# Designing a minibinder for a Devosia head-tail adaptor protein

The target is a head-tail adaptor protein from an unclassified Devosia.

Target sequence: MRAGSLDRTIEITRTTTAPNPEEPWVPGEPTTSTIATVRAQLMQQSTEEFMRTFGESQEIAVAFRIRYRDDVVLTDQIVYAGTTYDLLEIKEIGRRIGLELRAKAVS

Starting binder: DNAEENALVQSYLAELKQDLWQIFQALDEYALLKKKGKGKKAKKKVKKDMDNFQKSVDIVEAMDMSEKDKAFVEKLNEHLKKYEAEFDALQ

Predicted structure:
């Protein structure tokens, strides 16, 4: 994966819920934070191919390629160009060279 | 003795609090992963944590608790019922 092909910028976000400070056995308010802002290559996928692979109907499917990192989890989201995407698959490229993040728009 | 039994009651109450928090975390994870056709491990953890909570409740409810502690356990059971309903709705 060539660095010059990473011509877009995405945010990887994570929502966590801390314990309620007064009653630690119940959830407090959820908070969303940016885990990383990284360079990415935007990969296009046909809607038809995406629907065959994931069984989803009516959704914008994209894939992003980024440099390898070990802290992205499937429950994270991607923010790109004002749109939030749910991660569907995290695929390693090569041996710790990069990640391909397959995602779909939430709205 | 009363002091020893009260210390044991407080130990089980601490376990119930921890189990309840763990149920929330596992359930929250399961809810997110199930939509993606995943979450088998998270589902098993929800069940395990709920079982652990129920075992501790059964033990402490057989003990001589103060009215304050009885009321507290009742509130924790209400939280469990809400989580059980949410878990069932995800099935």
């Amino acid at each position: 994966m060539r660095a010059g092909s990473l011509d877009r910028t995405i945010e990887i976000t994570r929502t966590t819920t801390a314990p309620n400070p007064e009653e630690p056995w119940v959830p407090g308010e959820p908070t969303t934070s940016t885990i990383a802002t990284v360079r990415a290559q935007l990969m296009q996928q046909s809607t038809e191919e995406f629907m065959r692979t994931f069984g989803e109907s009516q959704e914008i499917a994209v894939a992003f390629r980024i440099r390898y990192r070990d802290d992205v989890v499937l429950t994270d989201q991607i923010v790109y160009a004002g749109t939030t995407y749910d991660l569907l698959e995290i695929k390693e490229i090569g041996r710790r060279i990069g990640l391909e993040l397959r995602a779909k728009a939430v709205s | 003795d009363n002091a020893e039994e009260n210390a044991l009651v407080q130990s089980y109450l601490a376990e119930l609090k921890q189990d309840l928090w763990q149920i929330f975390q596992a359930l929250d994870e399961y809810a997110l992963l199930k939509k993606k056709g995943k979450g088998k491990k998270a589902k098993k953890k929800v069940k395990k944590d709920m079982d652990n909570f129920q075992k501790s409740v059964d033990i402490v409810e057989a003990m001589d608790m103060s009215e304050k502690d009885k009321a507290f356990v009742e509130k924790l059971n209400e939280h469990l019922k809400k989580y059980e309903a949410e878990f069932d709705a995800l099935q």

Every structure and outcome here comes from computational prediction, and none is a measurement of binding.

## Helix 1 and the target's W25 loop

Together, K17Y, W21F and K35E likely make the binder looser than its parent, the best design so far, which here is the starting sequence. Y17 keeps the lysine's contact with target W25 and adds P24. F21 touches the same target residues as the tryptophan did (A18, P19, W25, V26 and P27), and position 35 has no steady contact before or after. These contacts don't explain the loss.

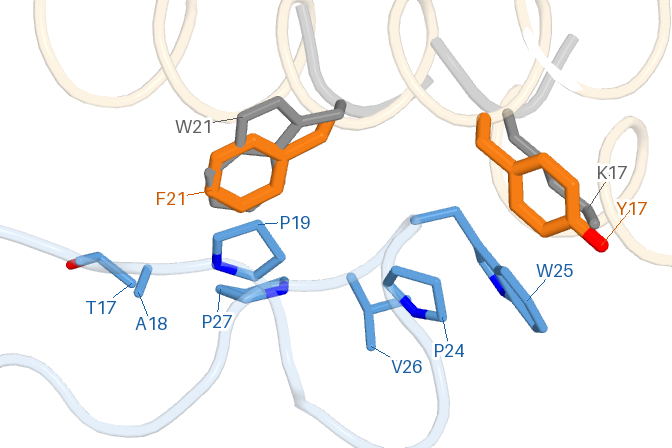
W21F and K17Y beside target T17 to P19 and P24 to P27, with old side chains in gray, new ones in orange and target residues in blue. Here and below, any dashes link polar atoms that lie close in one sampled model; only those that persist from model to model count as bonds in the text.

Following K17R, F24Y and L76N, the binder is predicted to bind much more weakly. R17 still lies against target W25, and Y24 against target T17 and P27. On helix 3, N76 hydrogen bonds to W25 where leucine offered a nonpolar surface, possibly a poor trade beside a large aromatic ring. Binder K75 gains a salt bridge to target E23, but binder L33 loses target L74 and T75. No one replacement can be singled out.

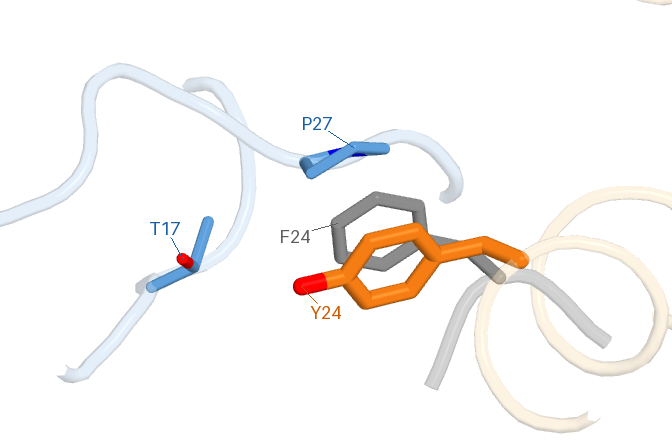
F24Y with target T17 and P27.

In the variant with K17F, L20A and L33I, the modelled hold on the target is far weaker. In the parent, K17 rests on target W25, L20 grazes it, and L33 sits against target L74 and T75. The variant can't be placed on the target with confidence, so there are no new contacts to explain the drop.

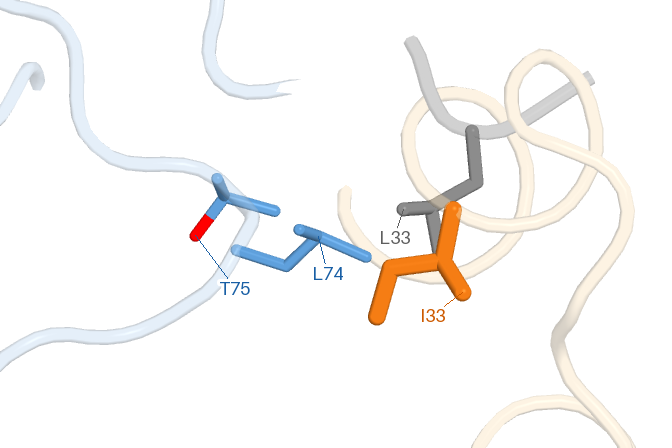
L33I with target L74 and T75.

## Helix 1 near target L74 and T75

Looking at L32N, the predicted binding verdict is favorable. Both leucine and asparagine lie against target T75, so the contacts alone don't account for the gain. A small polar amide may simply suit the threonine's hydroxyl and the nearby water better. This variant becomes the parent.

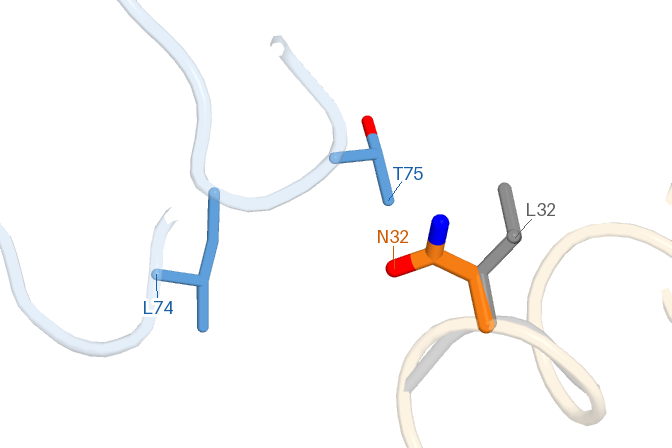
L32N with target L74 and T75.

The combination of K36P, F72L and H79Q likely makes a far looser binder. K36 hydrogen bonds to the backbone of target L74 and L87, whereas P36 makes neither bond and touches target F54 instead. Proline has no donor to offer and can distort a helix, making it a plausible but unproven culprit. L72 stays on target W25, Q79 adds W25 to the histidine's contact with V26, and binder Y83 gains a hydrogen bond to the W25 backbone. Meanwhile, binder W21 loses both W25 and V26.

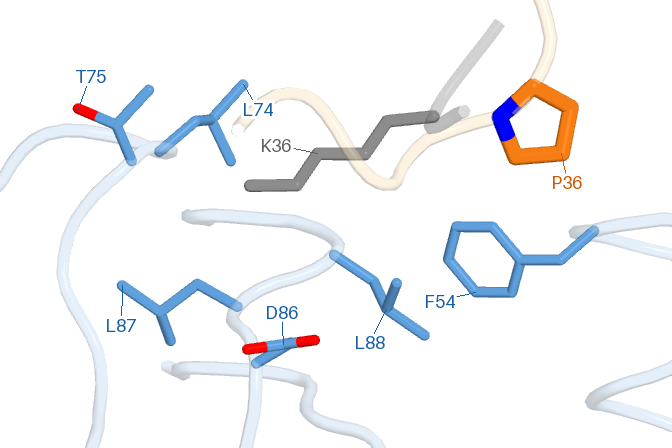
K36P with target F54, L74, T75 and D86 to L88.

Following L33R alone, predicted binding is much weaker. Leucine nestles against target L74 and T75, but arginine finds no steady partner. Binder K36 also loses both backbone hydrogen bonds, and binder W21 loses target A18. The nonpolar leucine seems to seat this end of the helix in a way a long, charged side chain cannot.

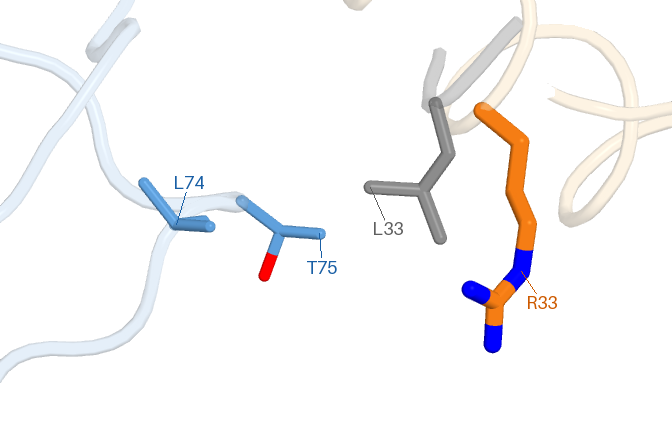
L33R with target L74 and T75.

## The aromatic side chains of helices 1 and 3

In the H79Y variant, the binder's computed hold is essentially unchanged. Histidine touches target V26, the larger tyrosine reaches W25 too, and binder L20 settles against W25. More contact doesn't automatically mean a better design, and the parent stays.

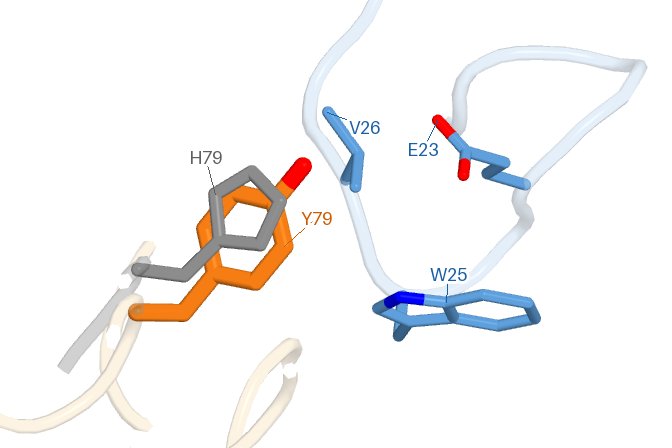
H79Y with target E23, W25 and V26.

For F24W, F72L and H79Y together, the predicted verdict is favorable. W24 covers target T17 and P27 as phenylalanine did, with a broader ring. L72 only brushes target W25, which F72 lay against, while Y79 and binder L20 again meet it. Binder W21 extends to target T17, and binder Y83 hydrogen bonds to the W25 backbone.

Since H79Y is neutral alone, the gain probably needs at least one of the other replacements. The Y83 bond appears in both variants that introduce F72L, hinting that the smaller residue lets the target loop settle differently. All three replacements carry into the new parent.

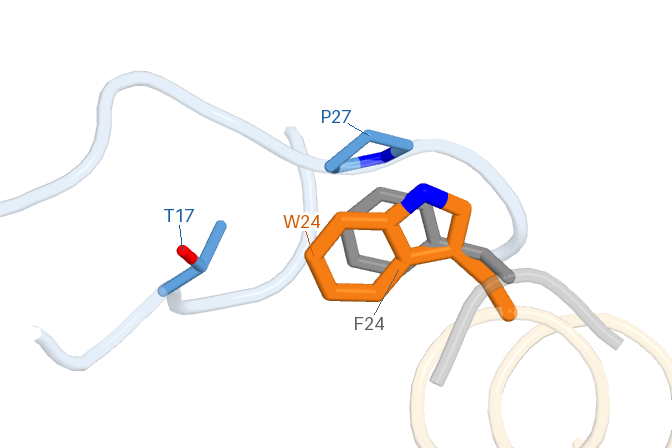
F24W with target T17 and P27.

## In and around the W25 pocket

M65L likely leaves the binder neither tighter nor looser. This conservative swap lies in a binder loop, where neither side chain steadily touches the target. The parent keeps its methionine.

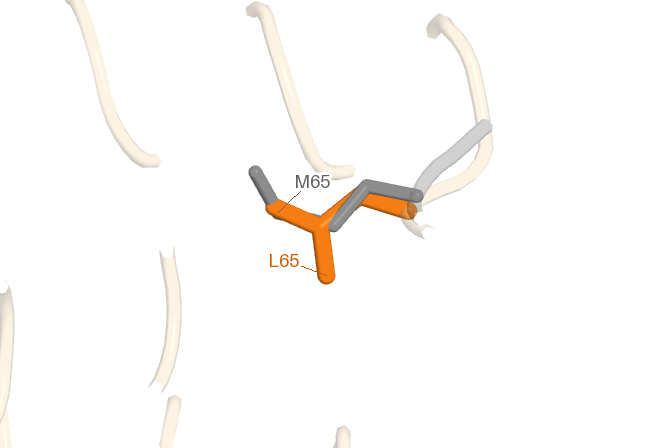
M65L, with no target residue close enough to draw.

Following L76F, the binder is expected to bind more weakly. Phenylalanine meets target W25 just as leucine does, but binder Y83 loses its hydrogen bond to that residue's backbone. The bulkier ring may nudge the target loop out of position.

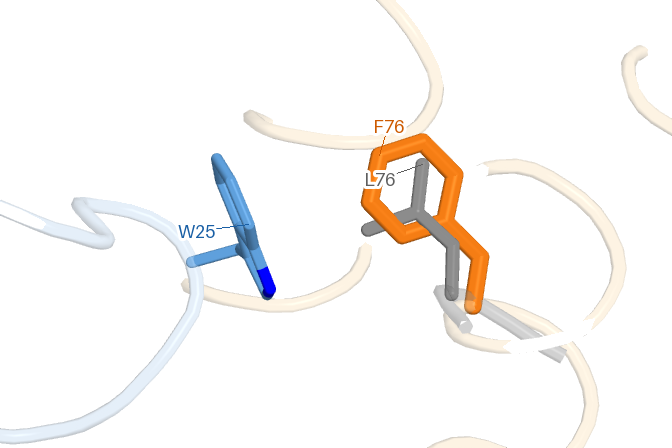
L76F with target W25.

In the E5N variant, the predicted hold stays about the same. Position 5, early in helix 1, has no steady target contact with or without its negative charge. The replacement is not kept.

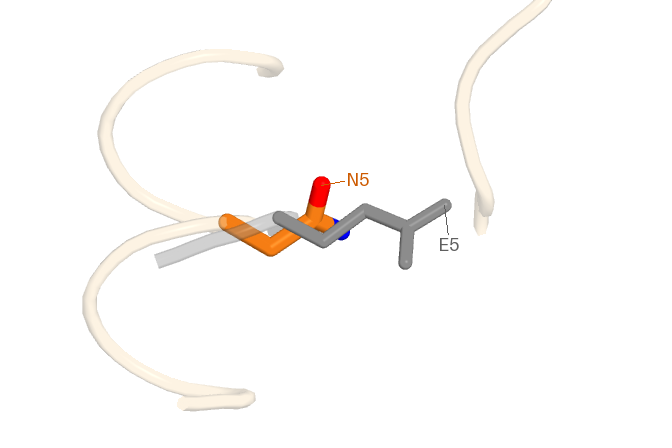
E5N, with no target residue near enough to show.

Looking at K17S, the computed verdict is neutral. The lysine lies along target W25, whereas serine only skims P24 and W25, and binder K75 picks up a contact with W25. A long side chain at 17 therefore seems dispensable, though the parent retains it.

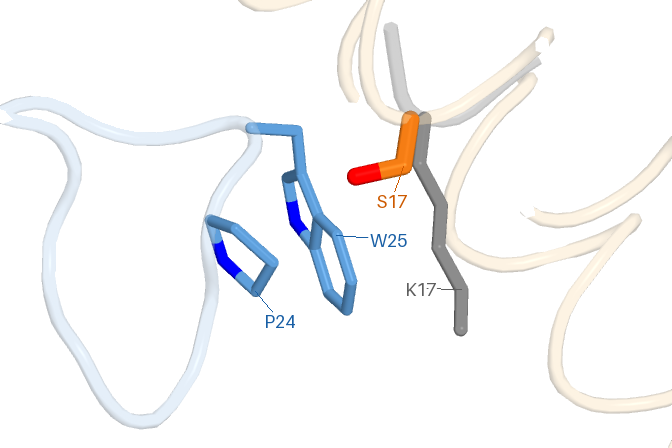
K17S with target P24 and W25.

L20M likely makes a looser binder than the parent. Both side chains touch target W25, yet binder Y83 again loses its backbone hydrogen bond. Branched leucine may shape the pocket better than the longer, more flexible methionine.

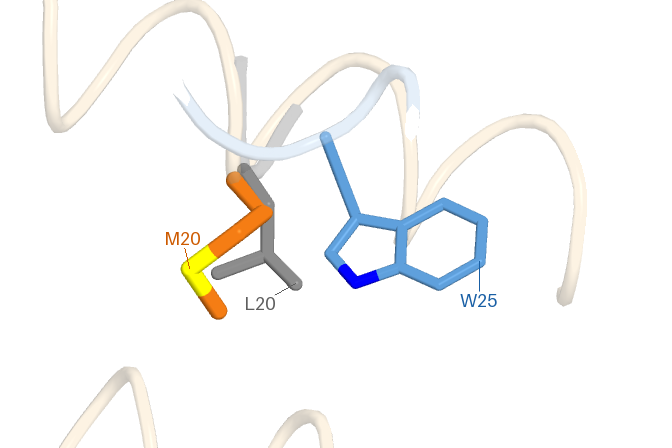
L20M with target W25.

Following L76R, modelled binding is far weaker. Arginine gives up the leucine's contact with target W25, and the parent's salt bridge between binder K75 and target E23 disappears. Together with L76F and the variant containing L76N, this suggests that the pocket needs a nonpolar residue of moderate size here.

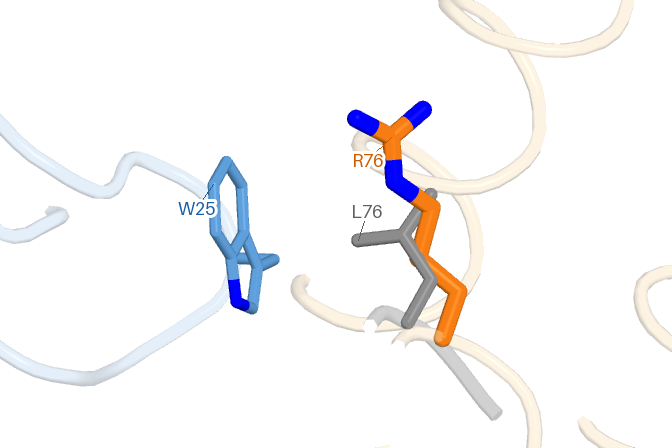
L76R with target W25.

## Across the target loop and out to T75

In the W21A variant, the predicted hold is weaker. Tryptophan spans target T17, A18, P19, W25, V26 and P27, while alanine only grazes P24 and W25. Binder W24 takes over A18 and P19 and hydrogen bonds to the backbone of target P24, which may soften the loss of so much surface.

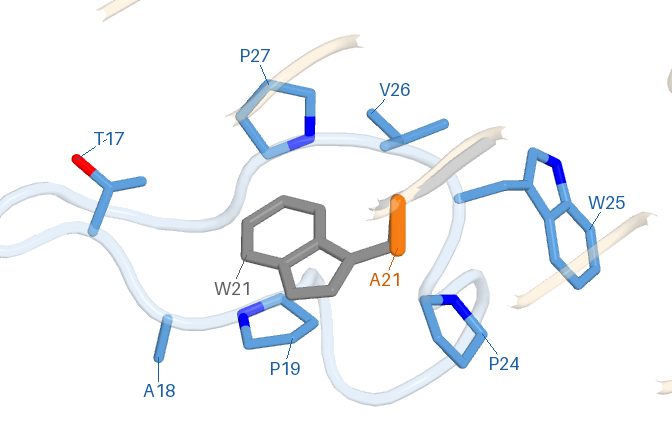
W21A with target T17 to P19 and P24 to P27.

For W24Y, N32H and Y79L together, the predicted verdict is strongly unfavorable. Y24 keeps target T17 and P27, but H32 has little of the asparagine's contact with target T75, and L79 largely withdraws from target W25 and V26. Binder W21 loses T17, and both the K75 salt bridge and the Y83 hydrogen bond vanish. The damage can't be assigned to one replacement.

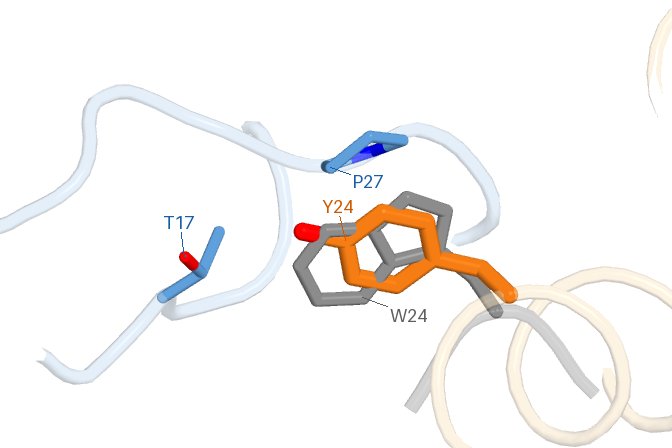
W24Y with target T17 and P27.

## What this target wants

The best design carries F24W, L32N, F72L and H79Y. It is predicted to bind far better than the starting design, with a confidently modelled interface.

Final binder: DNAEENALVQSYLAELKQDLWQIWQALDEYANLKKKGKGKKAKKKVKKDMDNFQKSVDIVEAMDMSEKDKALVEKLNEYLKKYEAEFDALQ

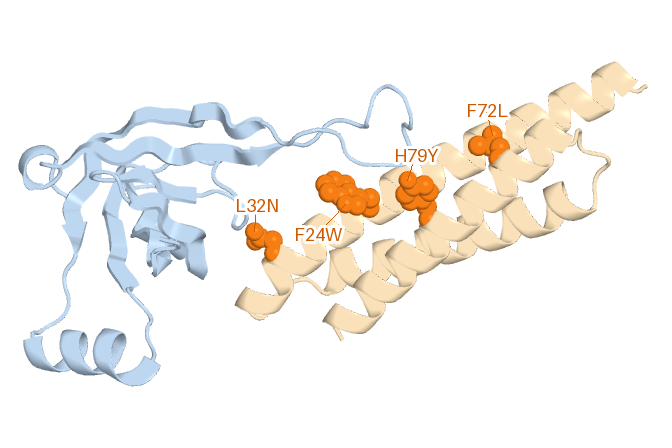
The whole final complex, with the target in pale blue, the binder in pale orange and side chains that differ from the start as orange spheres.

The predictions favor a grip on two patches. At the first, the target's loop from T17 to P27, they favor broad aromatic rings on the binder: tryptophan at 21, and W24 and Y79 alongside L72, a trio that improves the design as a group. Target W25 is best met by leucines at binder positions 20 and 76. Binder K75 pairs with target E23, and binder Y83 hydrogen bonds to the W25 backbone, a bond lost in several weaker variants but not sufficient by itself.

At the second patch, around target L74, T75 and L87, the predictions favor a small polar asparagine at binder position 32 and a nonpolar leucine at 33. Lysine at 36 supplies hydrogen bonds to the target backbone, with binder K38 resting on L74 nearby.

They disfavor arginine at binder positions 33 and 76, phenylalanine at 76, methionine at 20 and alanine at 21. Proline at 36 and tyrosine at 24 deserve caution, though both appear only alongside other replacements. Positions 5, 17 and 65 look more forgiving, accepting asparagine, serine and leucine respectively with little predicted effect.